The target is cyclic pyranopterin monophosphate synthase, a bacterial enzyme that helps build the molybdenum cofactor.

Its sequence: MNEFNQSDSATLTHLDAEGRANMVDVSEKDPTNREAQAQAWIRMQPATLKLIQQNGHPKGDVFAVARIAGIMAAKKTHELIPLCHPLMLSAIHIELQAIEPDRIRIVSTCRLNGRTGVELEALTAASVAALTIYDMCKAVDRGMIIENIQLLRKHGGKSGNFEASVAQ

The starting design, a 70-residue minibinder: MLKERLAKAYETALAYVRERYGDDVEPVISAPGIRNGDLHVAYVFKLPDGRYLFVNVVDGKIRNAFEIKL

Predicted starting complex, target first:
């Protein structure tokens, strides 16, 4: 998670002792290799999934556009999440998998060598990739549902590792 | 082997963009993926006039390209 650049602290990671929201100061931490992986699902009519898989969609390769959108979103997370640090991500990877008959699973992976975690960047990337699929396909399937936005794992940093209970 | 396929995809995309927009283009995003065994790599290039071009390379060939906003 984000540990900020100038002022901060507290029981909640983004509040000072007076309850004011602040970025967490990370200037005294050593850089480490940080990784986070998140998922999102988007559910649709089976016919919509077939259209996407057959590249029959008028806007072309839905997966390719969603990958770009997710990468952009990871890089711009600090513009969307008010107390998140601007980060120089070293790797952003978006994996999309059609899951028949009616879903696409999106898995994002974000890495950096630095002083803050990248959980929010991974979550944002997966979420915006899903939104992009919705936007491209809404004319044929307005009822698509984005679901199960979830951190799958994190690694690195002094706050330790996390692994979600994986059923899927 | 995958590294070589990625390098060829990039060369194909870069040549495509340079042929149409000149040599002063900058790659800004690379987004590889595998679908049914085929390598799909989406790129975004910044053009000399400040516009951005999406370029999709599928298994070493240009699939489509169009302007996007960043």

The site centres on a target helix, where Ala64, Val65, Ile68, Ile71 and Met72 form a hydrophobic patch. Beside it lie the target's charged Asp61 and Arg67, with polar Gln53 and Asn55 nearby. The binder lays a beta sheet across this surface.

Every structure and outcome here is a computer prediction, with no laboratory measurement behind it. Each round alters the best design so far, called the reference, and all changes are to the binder.

## Round 1: S30F/R35M/H40Y

On the binder's first strand, Ser30 grazes the target's Ile71. Binder Arg35 hydrogen bonds to target Asn55 and the backbone of Ile52 and Gln53, forms a salt bridge with Asp61 and rests on Phe63. The binder's His40, on the second strand, also hydrogen bonds to Asp61. Is predicted binding worse or better with S30F/R35M/H40Y?

Result: Much worse. The variant has no reliable placement on the target. Losing the arginine's polar network may contribute, but the three changes cannot be separated.

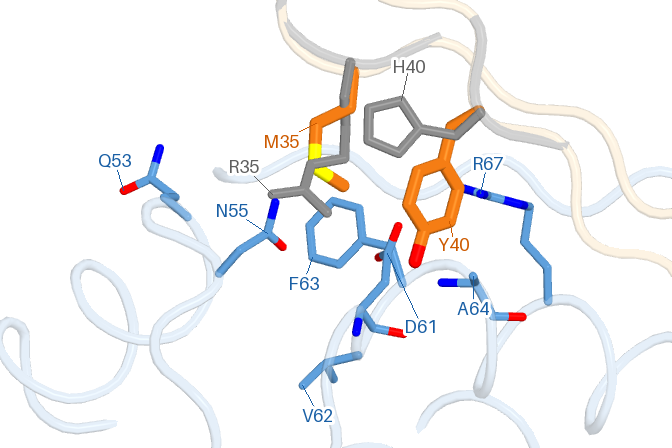
R35M and H40Y overlaid on the reference pose near target Gln53, Asn55, Asp61 and Phe63, with old side chains gray, new ones orange and target residues blue. Here and below, any dashes link polar atoms that lie close in one sampled model; the text counts only contacts that most of the models share.

## Round 2: A42M

Ala42, on the binder's second strand, sits against the target's Ala64 and Ile68. Is A42M a predicted gain, loss or wash?

Result: A large loss. No convincing complex emerges. Methionine suits a greasy surface, but the sheet probably lies too close to the helix here to fit it.

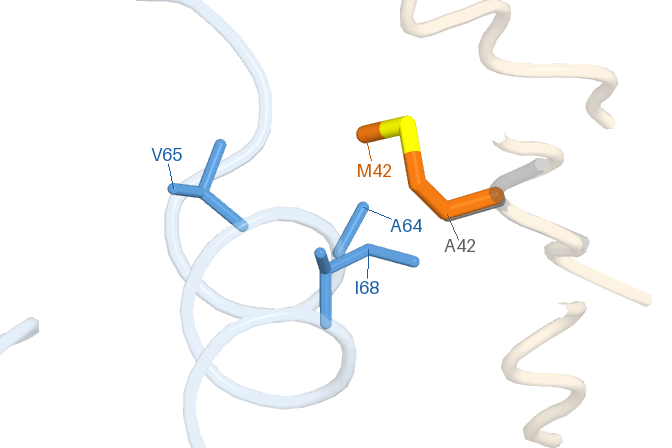
A42M overlaid on the reference pose, beside target Ala64, Val65 and Ile68.

## Round 3: R35Q

This change puts a shorter, neutral glutamine in place of binder Arg35, which reaches the target's Ile52, Gln53, Asn55, Asp61 and Phe63. Is modelled binding impaired by R35Q?

Result: Not at all; it's enhanced, and R35Q joins the reference. Gln35 hydrogen bonds to the target's Asp61 and Arg67 while still resting on Phe63, and binder His40 gains a backbone hydrogen bond to Arg67. The salt bridge is evidently dispensable. Removing a positive charge may make it easier for the target's Arg67 to approach.

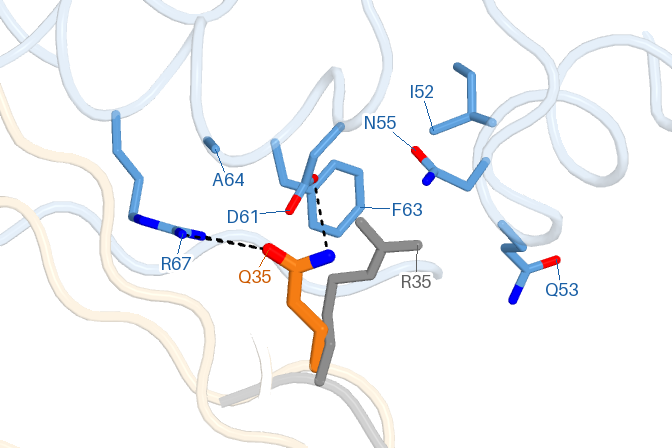
R35Q among target Ile52, Gln53, Asn55, Asp61, Phe63 and Arg67.

## Round 4: A31W

Ala31, on the binder's first strand, nestles against the target's Arg67 and Ile68, and its backbone hydrogen bonds to that arginine. Which tag does the prediction give A31W: better, worse or tie?

Result: Worse, by a wide margin. The binder's position becomes uncertain. A backbone held so near the target probably leaves no space for tryptophan's double ring.

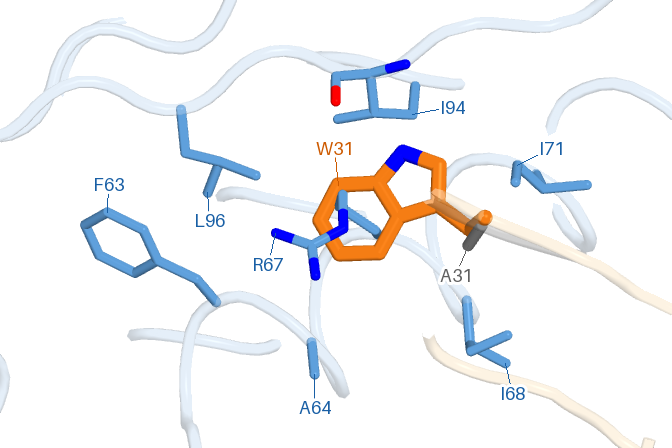
A31W overlaid on the reference pose, near target Arg67, Ile68, Ile71 and Leu96.

## Round 5: P32Q

Next along the binder's strand, Pro32 only brushes the target's Arg67. Is binding expected to be worse or better with P32Q?

Result: Far worse. No dependable binding mode is found, which such a light contact does not explain. Proline restricts the backbone, so it may hold this stretch in a useful shape.

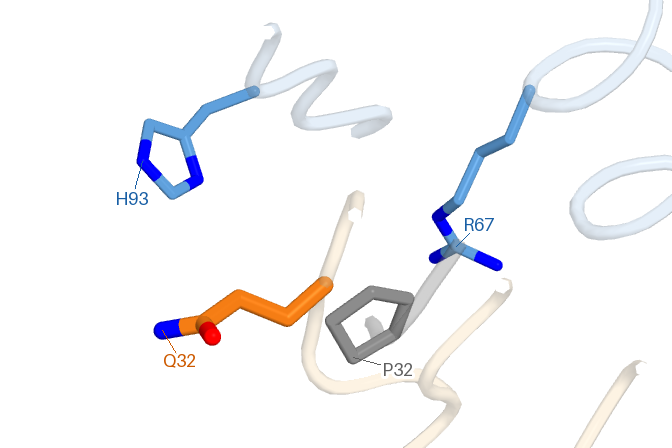
P32Q with target Arg67 and His93.

## Round 6: I29D/N56K/K69Y

The binder's first-strand Ile29 leans on target Ile68 and Ile71. Its third-strand Asn56 hydrogen bonds to target Asp61, and its loop residue Lys69 skims target Met72. A quick check on I29D/N56K/K69Y: computed gain, loss or wash?

Result: A heavy loss. The complex cannot be modelled with confidence. Aspartate would bring charge onto a hydrophobic patch, a plausible cost, though the other changes may share the blame.

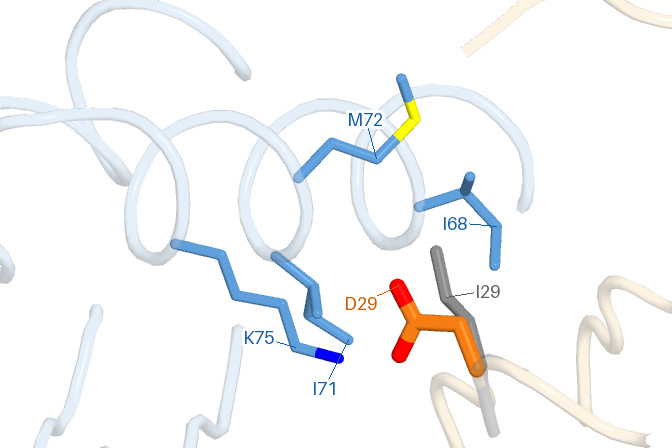
I29D overlaid on the reference pose, facing target Ile68, Ile71, Met72 and Lys75.

## Round 7: H40W/F54W/N64K

Binder His40 hydrogen bonds to the target's Asp61 and Arg67. The binder's third-strand Phe54 covers target Ala64, Val65 and Ile68, while its fourth-strand Asn64 lightly meets target Lys59 and Gly60. Does H40W/F54W/N64K impair predicted binding?

Result: Yes, severely. The binder finds no clear seat. Two tryptophans may overcrowd a closely fitted sheet, although none of these changes is tested alone.

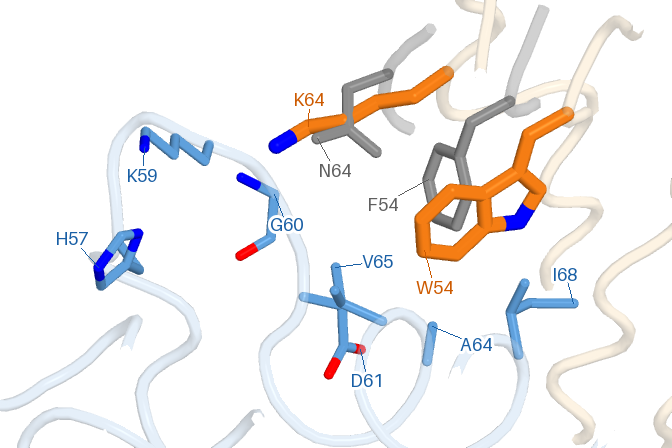
F54W and N64K with target Lys59, Gly60, Ala64, Val65 and Ile68.

## Round 8: I29L/R63K/F66K

Binder Ile29 contacts the target's Ile68 and Ile71. On the binder's fourth strand, Arg63 just reaches target Asn55, and Phe66 grazes target Lys59 and Val65. How does I29L/R63K/F66K come out in the prediction: better, worse or tie?

Result: Much worse. The binder shifts on the target. Leu29 keeps the old contacts and adds target Met72, but neither new lysine holds a lasting contact. The fourth strand's light touches may help orient the sheet, or leucine's different shape may nudge it.

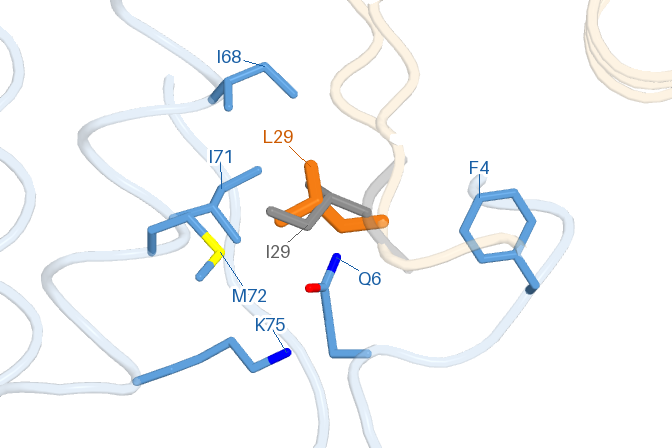
I29L with target Ile68, Ile71, Met72 and Lys75.

## Round 9: G33I/N56S/R63L

The binder's first-strand Gly33 skims target Arg67, its Asn56 hydrogen bonds to target Asp61, and its Arg63 brushes target Asn55. Is modelled binding worse or better with G33I/N56S/R63L?

Result: Far worse. There is no trustworthy complex to inspect. Isoleucine may crowd the spot glycine occupies, and serine may fall short of Asp61, but the effects are entangled.

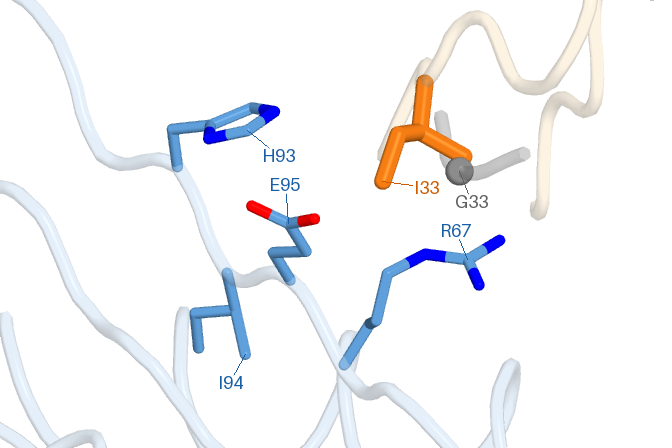
G33I with target Arg67, His93, Ile94 and Glu95.

## Round 10: A42E/Y43M/L70F

Binder Ala42 fits against target Ala64 and Ile68, and its neighbour Tyr43 has a glancing contact with Ile68. The binder's last residue, Leu70, rests on target Met72. Is A42E/Y43M/L70F a predicted gain, loss or wash?

Result: A large loss. Glu42 forms a salt bridge with target Arg67, Phe70 covers target Ile68 and Met72, and Met43 makes no consistent contact. Meanwhile the binder moves: its Ala31 loses both the backbone bond to Arg67 and the contact with Ile68, and its Gln35 lets go of Asp61. The new contacts seem a poor trade for the original alignment.

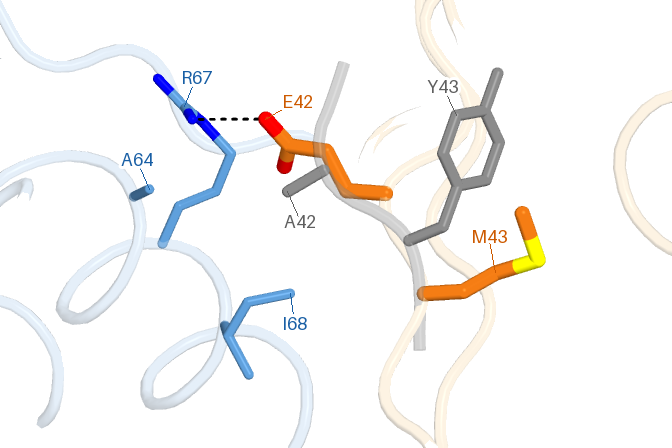
A42E and Y43M with target Ala64, Arg67 and Ile68.

## Round 11: S30V/P32T/N56Y

The binder's Ser30 and Pro32 lightly touch target Ile71 and Arg67 respectively, and its Asn56 hydrogen bonds to target Asp61. Is computed binding impaired by S30V/P32T/N56Y?

Result: Yes, badly. No credible arrangement appears. Given round 5, losing the proline might be enough, and tyrosine may also be too large for the space beside Asp61.

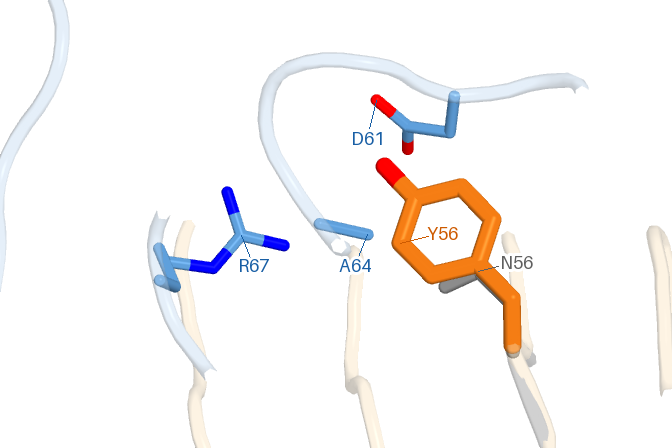
N56Y overlaid on the reference pose, near target Asp61, Ala64 and Arg67.

## Round 12: V41Q

Val41, on the binder's second strand, has no persistent contact with the target. Which predicted tag fits V41Q: better, worse or tie?

Result: Worse, and greatly so. The binder is no longer placed reliably, and target contacts offer no explanation. Because side chains alternate sides along a strand, Val41 probably faces the binder's own core, where a polar glutamine could disturb the fold.

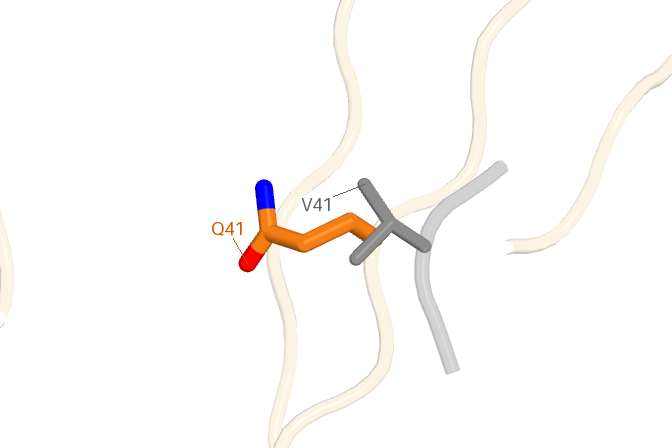
V41Q, with no target residue close enough to draw.

## Round 13: A31M

Binder Ala31, tucked against target Arg67 and Ile68, now becomes a long, flexible methionine. Is predicted binding worse or better with A31M?

Result: Much worse. As with tryptophan, no well-defined complex results. Flexibility apparently cannot make up for excess size here.

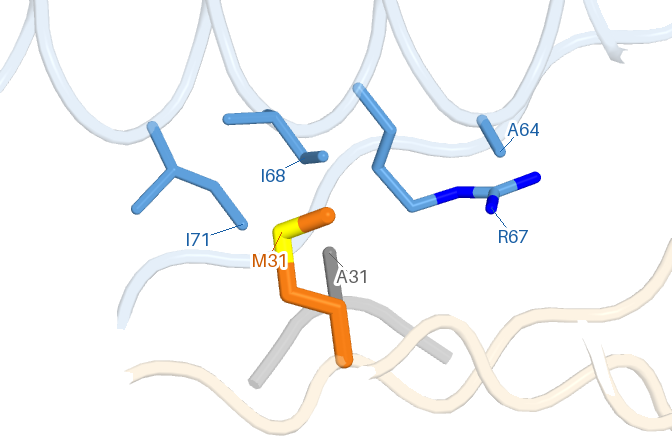
A31M with target Ala64, Arg67, Ile68 and Ile71.

## Round 14: I29F

An aromatic ring replaces the branched side chain of binder Ile29, which meets the target's Ile68 and Ile71. Is I29F a modelled gain, loss or wash?

Result: A steep loss. Where the binder sits is left in doubt. Both residues are hydrophobic, which suggests that size and shape also matter on this patch.

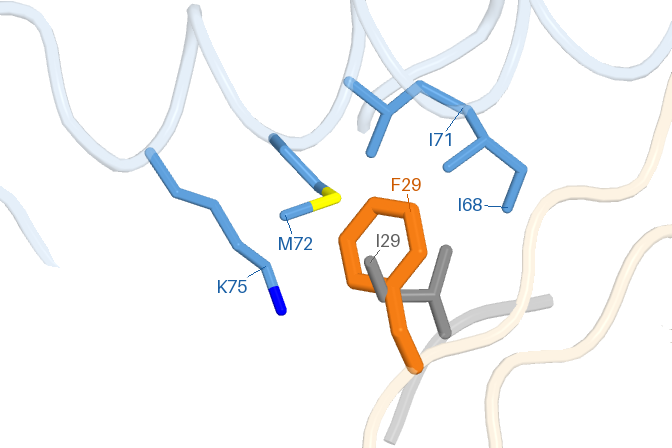
I29F with target Ile68, Ile71, Met72 and Lys75.

## Round 15: I29L/A31S/N64E

The binder's Ile29 lies on target Ile68 and Ile71, its Ala31 meets target Arg67 and Ile68, and its Asn64 grazes target Lys59 and Gly60. Is I29L/A31S/N64E expected to impair binding?

Result: Yes, sharply. The prediction settles on no firm placement. Leucine also features in the round 8 loss, and glutamate could be repelled by the target's Asp61, but no single change can be held responsible.

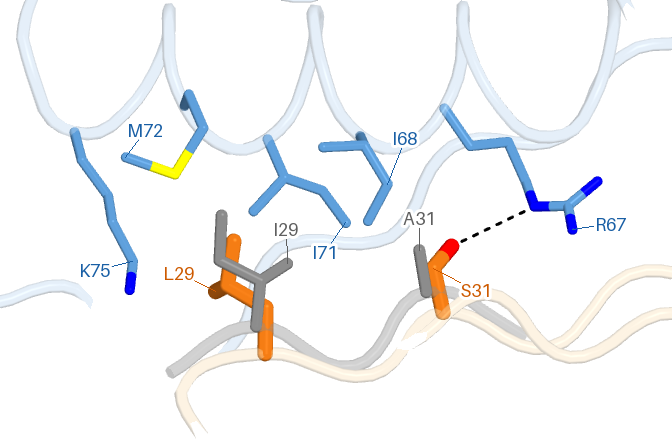
I29L and A31S with target Arg67, Ile68, Ile71 and Met72.

## Round 16: A31G/N64Q/F66L

Binder Ala31 gives up the methyl group it presents to target Arg67 and Ile68. The binder's Asn64 and Phe66, both in faint contact around target Lys59, change too. Does the prediction rate A31G/N64Q/F66L better, worse or a tie?

Result: Worse. Gly31 keeps the backbone bond to Arg67 but loses alanine's packing, Leu66 has no stable contact, and binder Ala42 parts from target Ala64. Gln64 gains a hydrogen bond to the backbone of target Lys59, and binder Val28 adds a backbone hydrogen bond to target Lys75. These peripheral bonds apparently do not repay the looser packing at the centre.

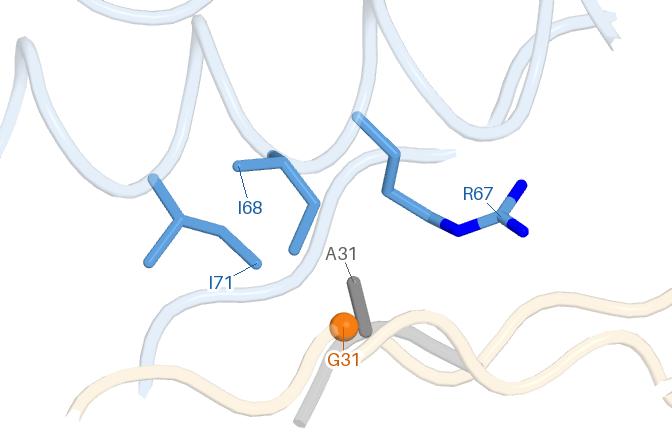
A31G with target Arg67, Ile68 and Ile71.

## Round 17: R5E/A31S/N64S

Arg5, in the binder's first helix, has no regular target contact. Binder Ala31 sits against target Arg67 and Ile68, and binder Asn64 skims target Lys59 and Gly60. Is predicted binding worse or better with R5E/A31S/N64S?

Result: Better, and all three changes join the reference. Ser31 keeps the backbone bond to Arg67 and adds a side-chain hydrogen bond to it. Ser64 hydrogen bonds to target Asp61, while Glu5 stays out of the interface. Elsewhere, binder Asn36 gains a hydrogen bond to target Gln53, binder Gln35 loses its bonds to Asp61 and Arg67, and binder His40 loses its bond to Asp61.

The serines plausibly help by offering hydroxyls to charged partners with little bulk. Still, no change is isolated, and A31S also appears in the round 15 loss, so context matters.

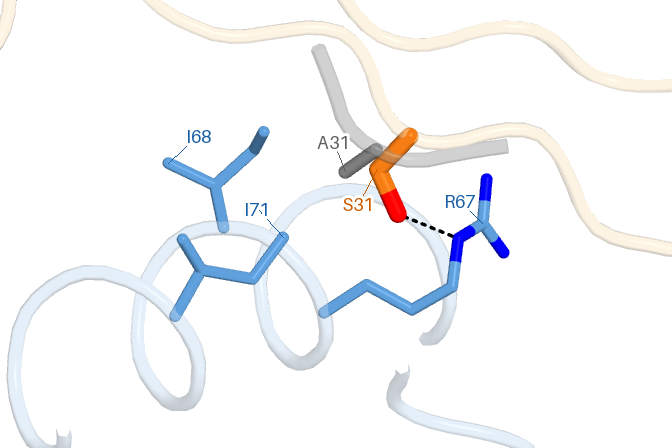
A31S with target Arg67, Ile68 and Ile71.

## The final design

The best design is the round 17 variant, carrying R5E/A31S/R35Q/N64S. It is predicted to bind far better than the start, with a confidently modelled interface.

Its sequence: MLKEELAKAYETALAYVRERYGDDVEPVISSPGIQNGDLHVAYVFKLPDGRYLFVNVVDGKIRSAFEIKL

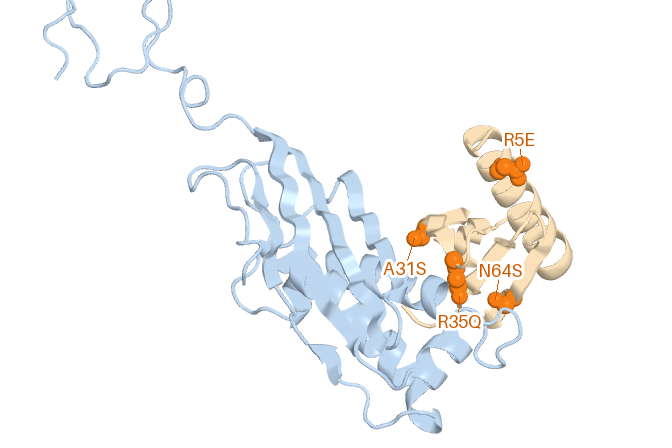
The final complex, with the target pale blue, the binder pale orange and side chains that differ from the start shown as orange spheres.

## What this target wants

The predictions favor a close-fitting hydrophobic sheet over the target's Ile68 and its neighbours, supplied by the binder's Ile29, Ala42, Val44, Phe54 and Leu70. Isoleucine fares best of the residues tried at binder position 29, and alanine at 42.

Beside that patch, they favor mostly compact, neutral hydrogen bonders. The binder's Ser31 and His40 backbone engage target Arg67, while its Asn56 and Ser64 meet target Asp61, joined by a salt bridge from binder Arg63. The binder's Gln35 and Asn36 reach target Ile52 and Gln53, and glutamine in place of arginine at 35 is the only improvement traced to a single change.

The predictions argue against bulk at binder positions 31 and 42, an aromatic ring at 29 and, less certainly, acidic residues facing the hydrophobic patch. They also favor keeping the binder's Pro32 and Val41, which touch the target little if at all but probably maintain the shape that fits it.